# Redesigning a minibinder for a bacterial EthD domain-containing protein

The target is an EthD domain-containing protein: MIFMSQSGITDPKQQAAWDRWYLDHLQVMLTVDGIESAQRFELLQGHASPSLAIYSIASPEVFQDAYYLRIRGMGAWLPLIDREHYHRNLFTGLDIAPEVPDTGVLLVADRHEPEPMRAGSVWTWLEAAGLDRSTPYRGIAVVPSASALDVPGTDVASYRPVTGRLCA

The starting binder is: MSAAERLERLLDEIVYEAGANPVASQVYWELYDALVALKRGGPEAVPYDDLDEVIDLAERHARGELSAEEFLRRVRQ

The predicted pose of the binder on its target:
Amino acid sequence: MIFMSQSGITDPKQQAAWDRWYLDHLQVMLTVDGIESAQRFELLQGHASPSLAIYSIASPEVFQDAYYLRIRGMGAWLPLIDREHYHRNLFTGLDIAPEVPDTGVLLVADRHEPEPMRAGSVWTWLEAAGLDRSTPYRGIAVVPSASALDVPGTDVASYRPVTGRLCA
Amino acid sequence: MSAAERLERLLDEIVYEAGANPVASQVYWELYDALVALKRGGPEAVPYDDLDEVIDLAERHARGELSAEEFLRRVRQ
Repeated sequence: MIFMSQSGITDPKQQAAWDRWYLDHLQVMLTVDGIESAQRFELLQGHASPSLAIYSIASPEVFQDAYYLRIRGMGAWLPLIDREHYHRNLFTGLDIAPEVPDTGVLLVADRHEPEPMRAGSVWTWLEAAGLDRSTPYRGIAVVPSASALDVPGTDVASYRPVTGRLCA
Repeated sequence: MSAAERLERLLDEIVYEAGANPVASQVYWELYDALVALKRGGPEAVPYDDLDEVIDLAERHARGELSAEEFLRRVRQ
């Protein structure tokens, strides 16, 4: 299953410090039993949250784990989190999140149902399975080189990785 | 004021304490989860038998009349 955490902060001057904290936070998340990988992204283009973290998880029972409940969330950053950008979604359709190389881009599209997408990328459609259920379906595509990206319309977001895909 | 509007206000009122204290953070996320469930699927989607009681307890907590620990104990019974 795939867990996606979308967020943003209200003070852009704090962005670098938040990004450093978030890297440490991904590693803490990976110590939770059942969280198997993590990769974080920043928005390049589209109408979406500025930050996207993608986790591979074994089951929804992760979210009931007492240790997870102690360490989850934004900690001291919480007052600076823009709640309009804060979304947590659980999806089925993949067991392990794809690795996006540091030269690549992740495309994200939210839809009421899976649909054909432009040629040149392989899209995987994920189905909402829990948490916020911000969209019934989320399509993802990995573009291995950002230089080959033809910028999509406002209904597709593009993200660059800001971390490698970290593994438990 | 609707339950959703009360929850949004509560999240704003407790956010600084929730950022500073891990137990208070759990209160924040309990209320956030309720708000999201309510917006997604109405009162029937919320994981509480009595959402109004949960909100009343949370408002007491925001006013300093109930500790985060005591709120969590009552809500999770």

Every structure and binding outcome here is a prediction from computer-built interfaces, not a measurement.

## The first helix and its neighbours

We begin with L11W+D12E, a form of the binder predicted to grip the target less tightly. Both first-helix positions still meet the target's Arg83, Trp11 by packing and Glu12 through a salt bridge. Elsewhere, the binder's Tyr32 loses its hold on target Arg83 and Tyr86, and its Gly19 loses a backbone hydrogen bond to target Ala76. The larger side chains may unsettle their neighbours, and we keep the starting design.

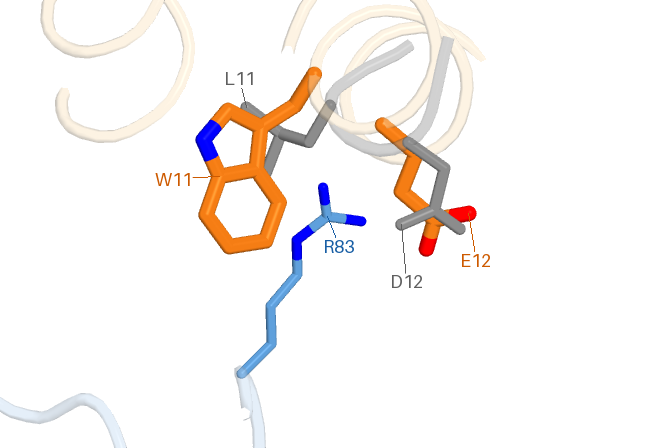
L11W+D12E beside target Arg83, with old side chains in gray, new ones in orange and target residues in blue. In every panel, a dashed line is a polar contact in that particular model; the description keeps to bonds found in a majority of the models.

All told, the next variant, V15W+G19I+V36K, is predicted to bind far more weakly. No reliable bound arrangement emerges. The binder's Val15 normally rests on target Leu78 and Pro79, while its Gly19 comes backbone to backbone with target Ala76. Such a close approach may leave little room for bulk.

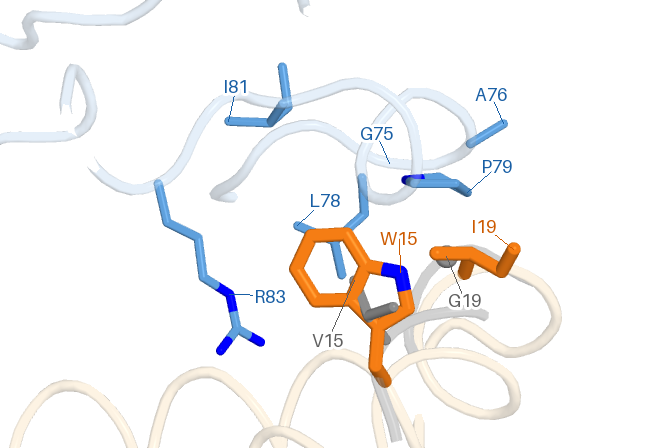
V15W and G19I near target Ala76, Leu78 and Pro79.

## Along the second helix

For W29Q+V36Y, the prediction is about level with the best design so far, still the start. The binder's Trp29 lies against target Arg72, Gly73, Leu78 and Tyr86. Glutamine covers less but hydrogen-bonds to Arg72 and Tyr86, which may compensate. Tyr36, like the valine before it, touches target Asp132. Neither change is kept.

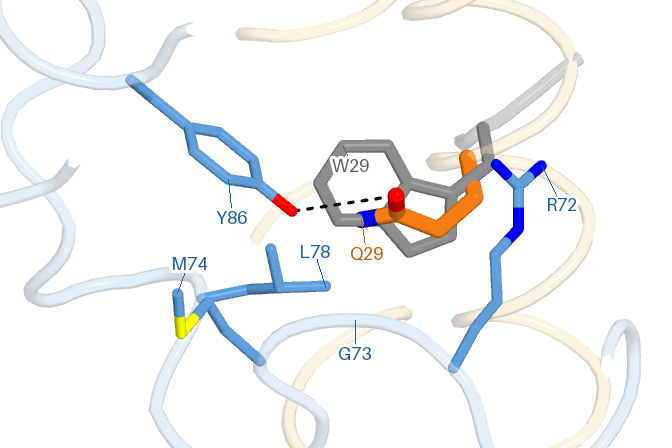
W29Q among target Arg72, Gly73, Leu78 and Tyr86.

Computed against the starting design, L11W+V36K is strongly negative for binding. Lys36 adds a salt bridge to target Asp132, which looks attractive. But with Trp11 against target Arg83, the binder's Tyr32 again loses its packing on Arg83 and its hydrogen bond to target Tyr86. A new charge pair does not guarantee a better interface.

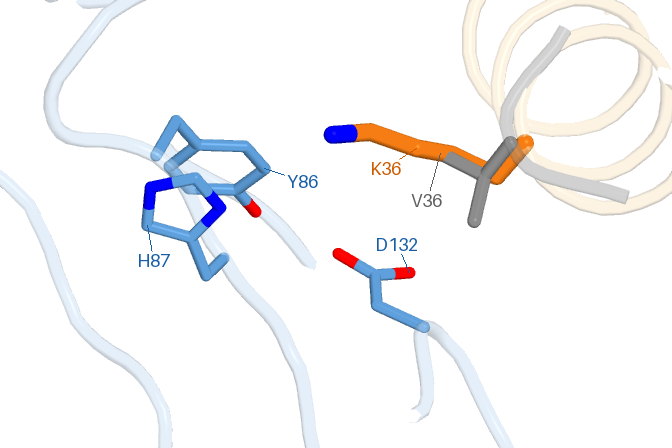
V36K near target Tyr86, His87 and Asp132.

## The loop and third helix

If you make P43E+A58G, predicted binding goes up. Neither position, one in a loop and one in the binder's third helix, touches the target consistently before or after, so contacts do not explain the gain. We carry both changes forward in the new best design so far.

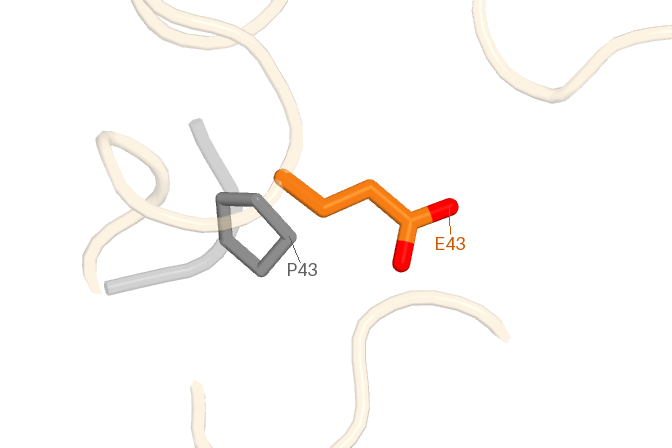
P43E, with no target residue near enough to be drawn.

## Facing target Leu78, Arg83 and Asp132

If Y28K+R40S is engineered into this binder, the target is expected to find it a much looser partner. The model finds no convincing placement. The binder's Tyr28 covers target Leu78, a greasy surface that probably suits a ring better than a charged lysine. Serine also lacks the reach of the binder's Arg40, which meets target Asp132 and Arg133.

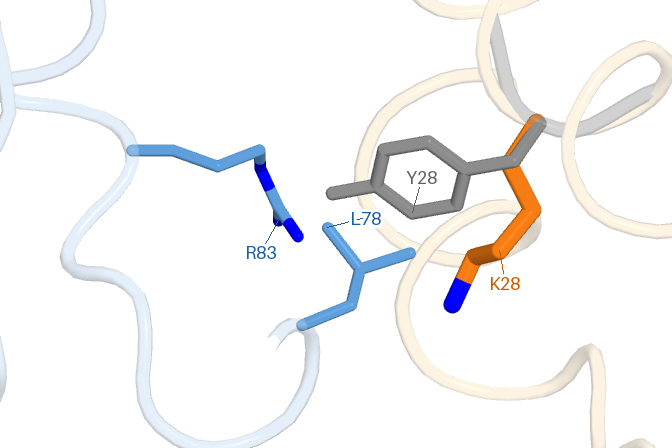
Y28K near target Leu78 and Arg83, with the variant laid onto the earlier design's pose.

The E8D+V15M+R40N form is predicted to grip about as tightly as the best design so far. Asp8 preserves the salt bridge to target Arg83, and Met15 keeps target Pro79 while letting go of Leu78. Asn40 no longer lies against target Arg133 but retains the hydrogen bond to the Asp132 backbone. Much of the chemistry survives, but we keep none of these changes.

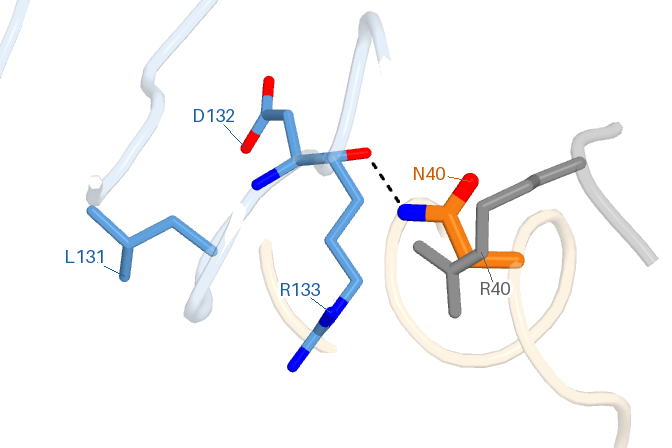
R40N beside target Leu131, Asp132 and Arg133.

Overall, Y32L+V36I+R40L binds much more weakly in the model. Leu32 still touches target Arg83 and Tyr86, but gives up tyrosine's contact with Arg88 and its hydrogen bonds to Tyr86 and Asp132. Ile36 stays against target Asp132, while Leu40 only grazes that loop. Purely hydrocarbon side chains seem a poor match for this polar patch.

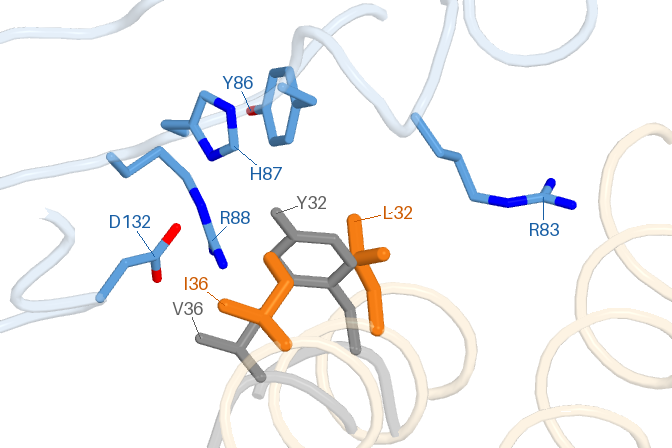
Y32L and V36I near target Arg83, Tyr86, Arg88 and Asp132.

## Around the end of the first helix

With D12L+G19Y+P22L, the predicted result is a large loss, and no dependable complex forms. Leucine cannot make the salt bridge from the binder's Asp12 to target Arg83. Tyr19 puts a ring where glycine approaches target Ala76, and Leu22 replaces a proline resting on target Arg70. Any of these could contribute.

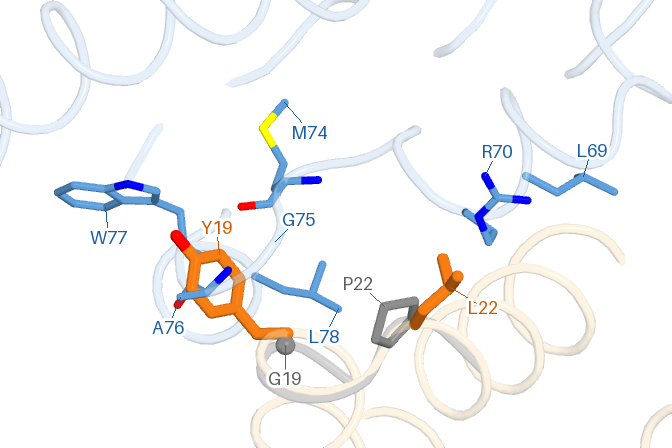
G19Y and P22L near target Arg70, Ala76 and Leu78, with the variant laid onto the earlier design's pose.

Set against the best design so far, Y16E+V23T computes as roughly flat for binding. Glu16 lies against target Pro79 as tyrosine does, suggesting that the ring is dispensable. Binder position 23 has no regular target contact either way. The hydrogen bond from the binder's Gly19 disappears at little apparent cost, and the pair is set aside.

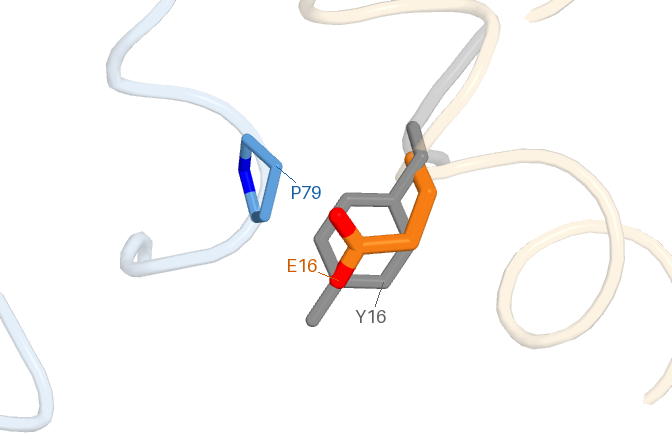
Y16E beside target Pro79.

Make A18G+G19D+R40Y, and predicted binding drops sharply. There is no trustworthy structure to inspect. The binder's Ala18 only brushes target Leu78, but glycine could loosen the helix, and Asp19 brings charge to the close approach at target Ala76. Tyr40 meanwhile replaces the arginine that reaches the backbone of target Asp132.

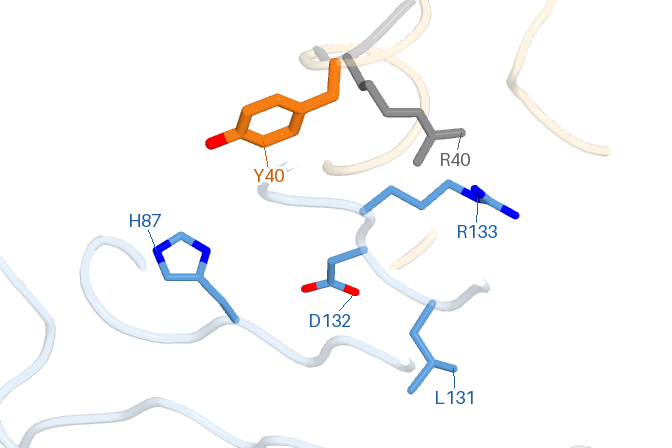
R40Y near target Leu131, Asp132 and Arg133, with the variant laid onto the earlier design's pose.

With V15W+G19H built in, the target should find this binder a far looser partner, according to the model. Again it cannot place the binder reliably. Rings replace the small residues facing target Leu78, Pro79 and Ala76, so crowding is plausible. Because Trp15 has only appeared alongside a change at binder position 19, we cannot separate their effects.

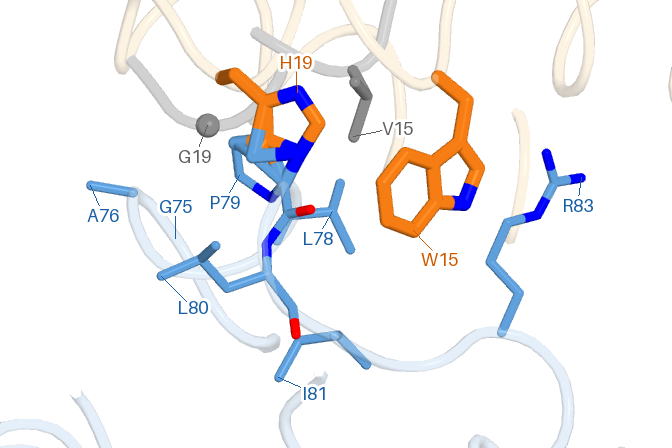
V15W and G19H near target Ala76, Leu78, Pro79 and Arg83.

## Facing target Pro79 and Arg83

The L11I+Y16W+Y28L form is predicted to grip far less tightly. Its placement is too uncertain to read contacts from. The original side chains meet target Arg83, Pro79 and Leu78, respectively. All the replacements are hydrophobic, so shape may matter as much as greasiness, and this is another setback involving the binder's Tyr28.

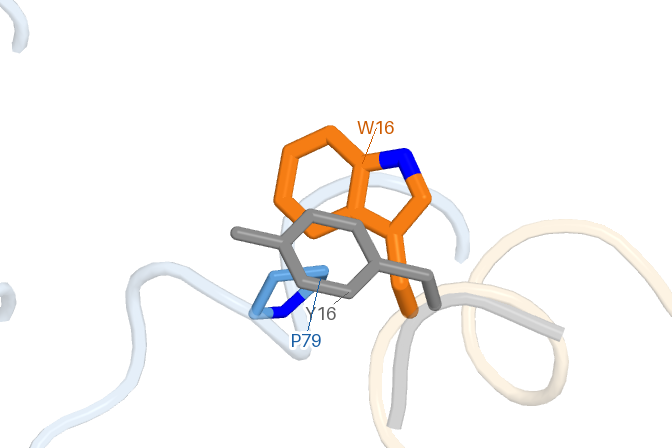
Y16W beside target Pro79, with the variant laid onto the earlier design's pose.

Taken together, A4E+D12R+Y16E is predicted to bind more strongly. That is surprising, since Arg12 gives up the salt bridge to target Arg83 and position 4 stays without a lasting contact. Glu16 remains on target Pro79. Elsewhere, the binder's Gln26 and Arg76 gain contacts with target Arg70 and Leu69, while its Leu11 and Gly19 lose theirs. A slight repositioning may help, but no single change can take credit. All three join P43E+A58G in the best design so far.

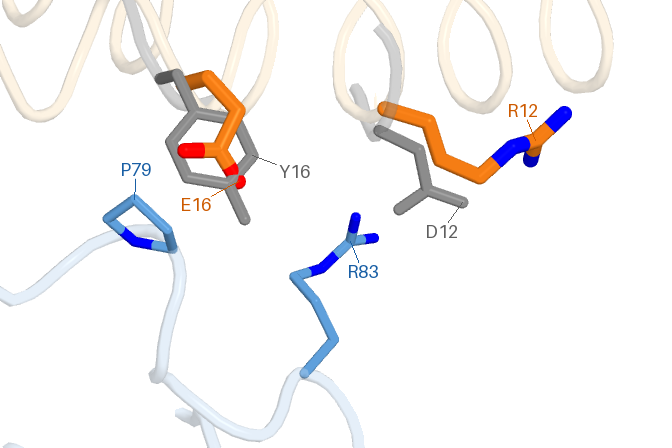
Y16E and D12R near target Pro79 and Arg83.

## The target's arginines and Tyr86

For E8Q+Y32W+D33Q, the computed result is a large loss relative to that updated design. No credible binding arrangement appears. The glutamines remove the charges that pair the binder's Glu8 with target Arg83, and its Asp33 with target Arg72 and Arg88. Tryptophan may also fit poorly where tyrosine nestles against target Tyr86.

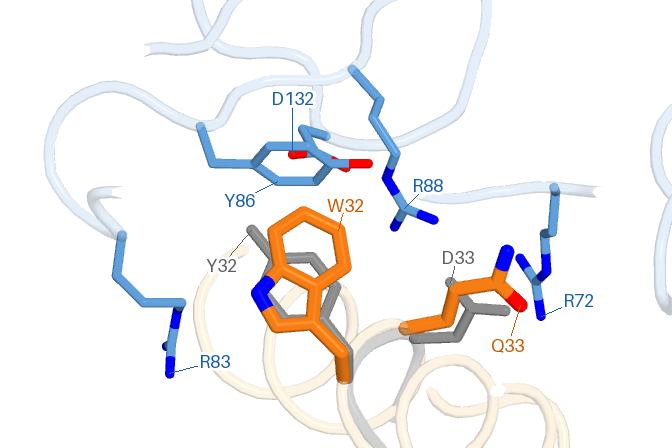
Y32W and D33Q near target Arg72, Tyr86 and Arg88, with the variant laid onto the earlier design's pose.

Computed against the best design so far, E8N+Y32L+L35Y is negative for binding. Asn8 trades the salt bridge to target Arg83 for a hydrogen bond. Leu32 touches target Tyr86 and Arg88, but loses Arg83 and the bond to the Tyr86 backbone. Tyr35, like leucine, only skims target Arg83. The binder's Arg12 also ends up near that arginine, where like charges may repel.

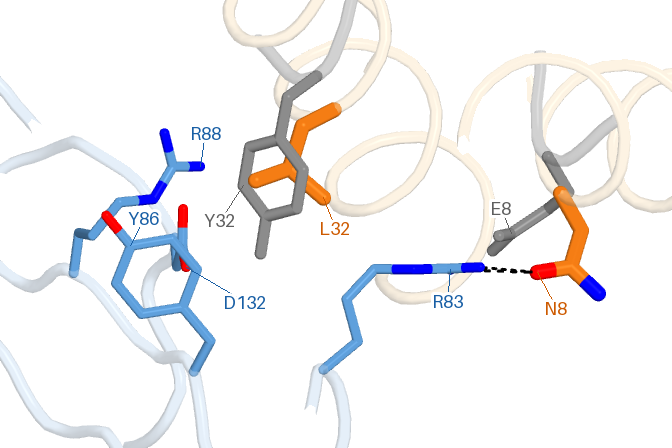
Y32L and E8N near target Arg83, Tyr86, Arg88 and Asp132.

## The flanks of the first helix

If you make L11V+A18I, modelled binding falls steeply. The complex is no longer well defined. The binder's Leu11 only grazes target Arg83, and its Ala18 lightly meets target Gly75 and Leu78, so these contacts explain little. Both replacements branch close to the backbone, which could strain the helix or its packing.

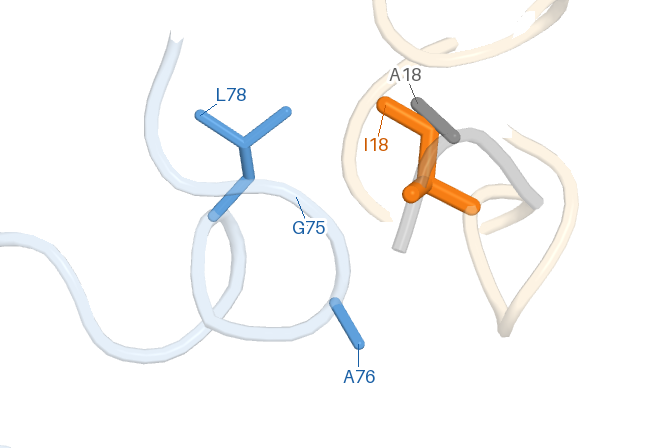
A18I near target Gly75, Ala76 and Leu78.

## What this target wants

The best design overall carries A4E+D12R+Y16E+P43E+A58G and is predicted to bind far better than the start, with a confidently modelled interface.

Its sequence is: MSAEERLERLLREIVEEAGANPVASQVYWELYDALVALKRGGEEAVPYDDLDEVIDLGERHARGELSAEEFLRRVRQ

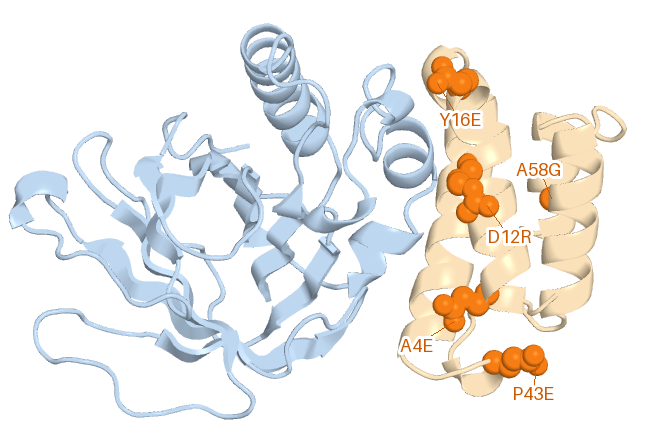
The final complex, with the target pale blue, the binder pale orange and side chains that differ from the start as orange spheres.

The predictions favor keeping the second helix's aromatic centre: binder Tyr28 on target Leu78, and binder Tyr32 against target Arg83, Tyr86 and Arg88, hydrogen-bonded to the Tyr86 backbone. The binder's Trp29 fills the space beside them, though a variant with glutamine holds level. Around this centre, they favor acids at binder positions 8 and 33, facing target Arg83 and the Arg72 and Arg88 pair.

The edges appear more forgiving. Binder position 15 accepts valine or methionine near target Leu78 and Pro79, position 16 accepts glutamate, and position 12 needs no salt bridge. Near target Asp132, Val36 serves, with arginine or asparagine at position 40.

The predictions argue against replacing the binder's Gly19, probably for reasons of space or backbone shape, since its hydrogen bond is dispensable. Variants that alter Leu11, Ala18, Tyr28 or Tyr32 also fare worse. Since changes always come in groups, these preferences remain inferences, but they point to preserving the aromatic centre, its flanking acids and the small residues that end the first helix.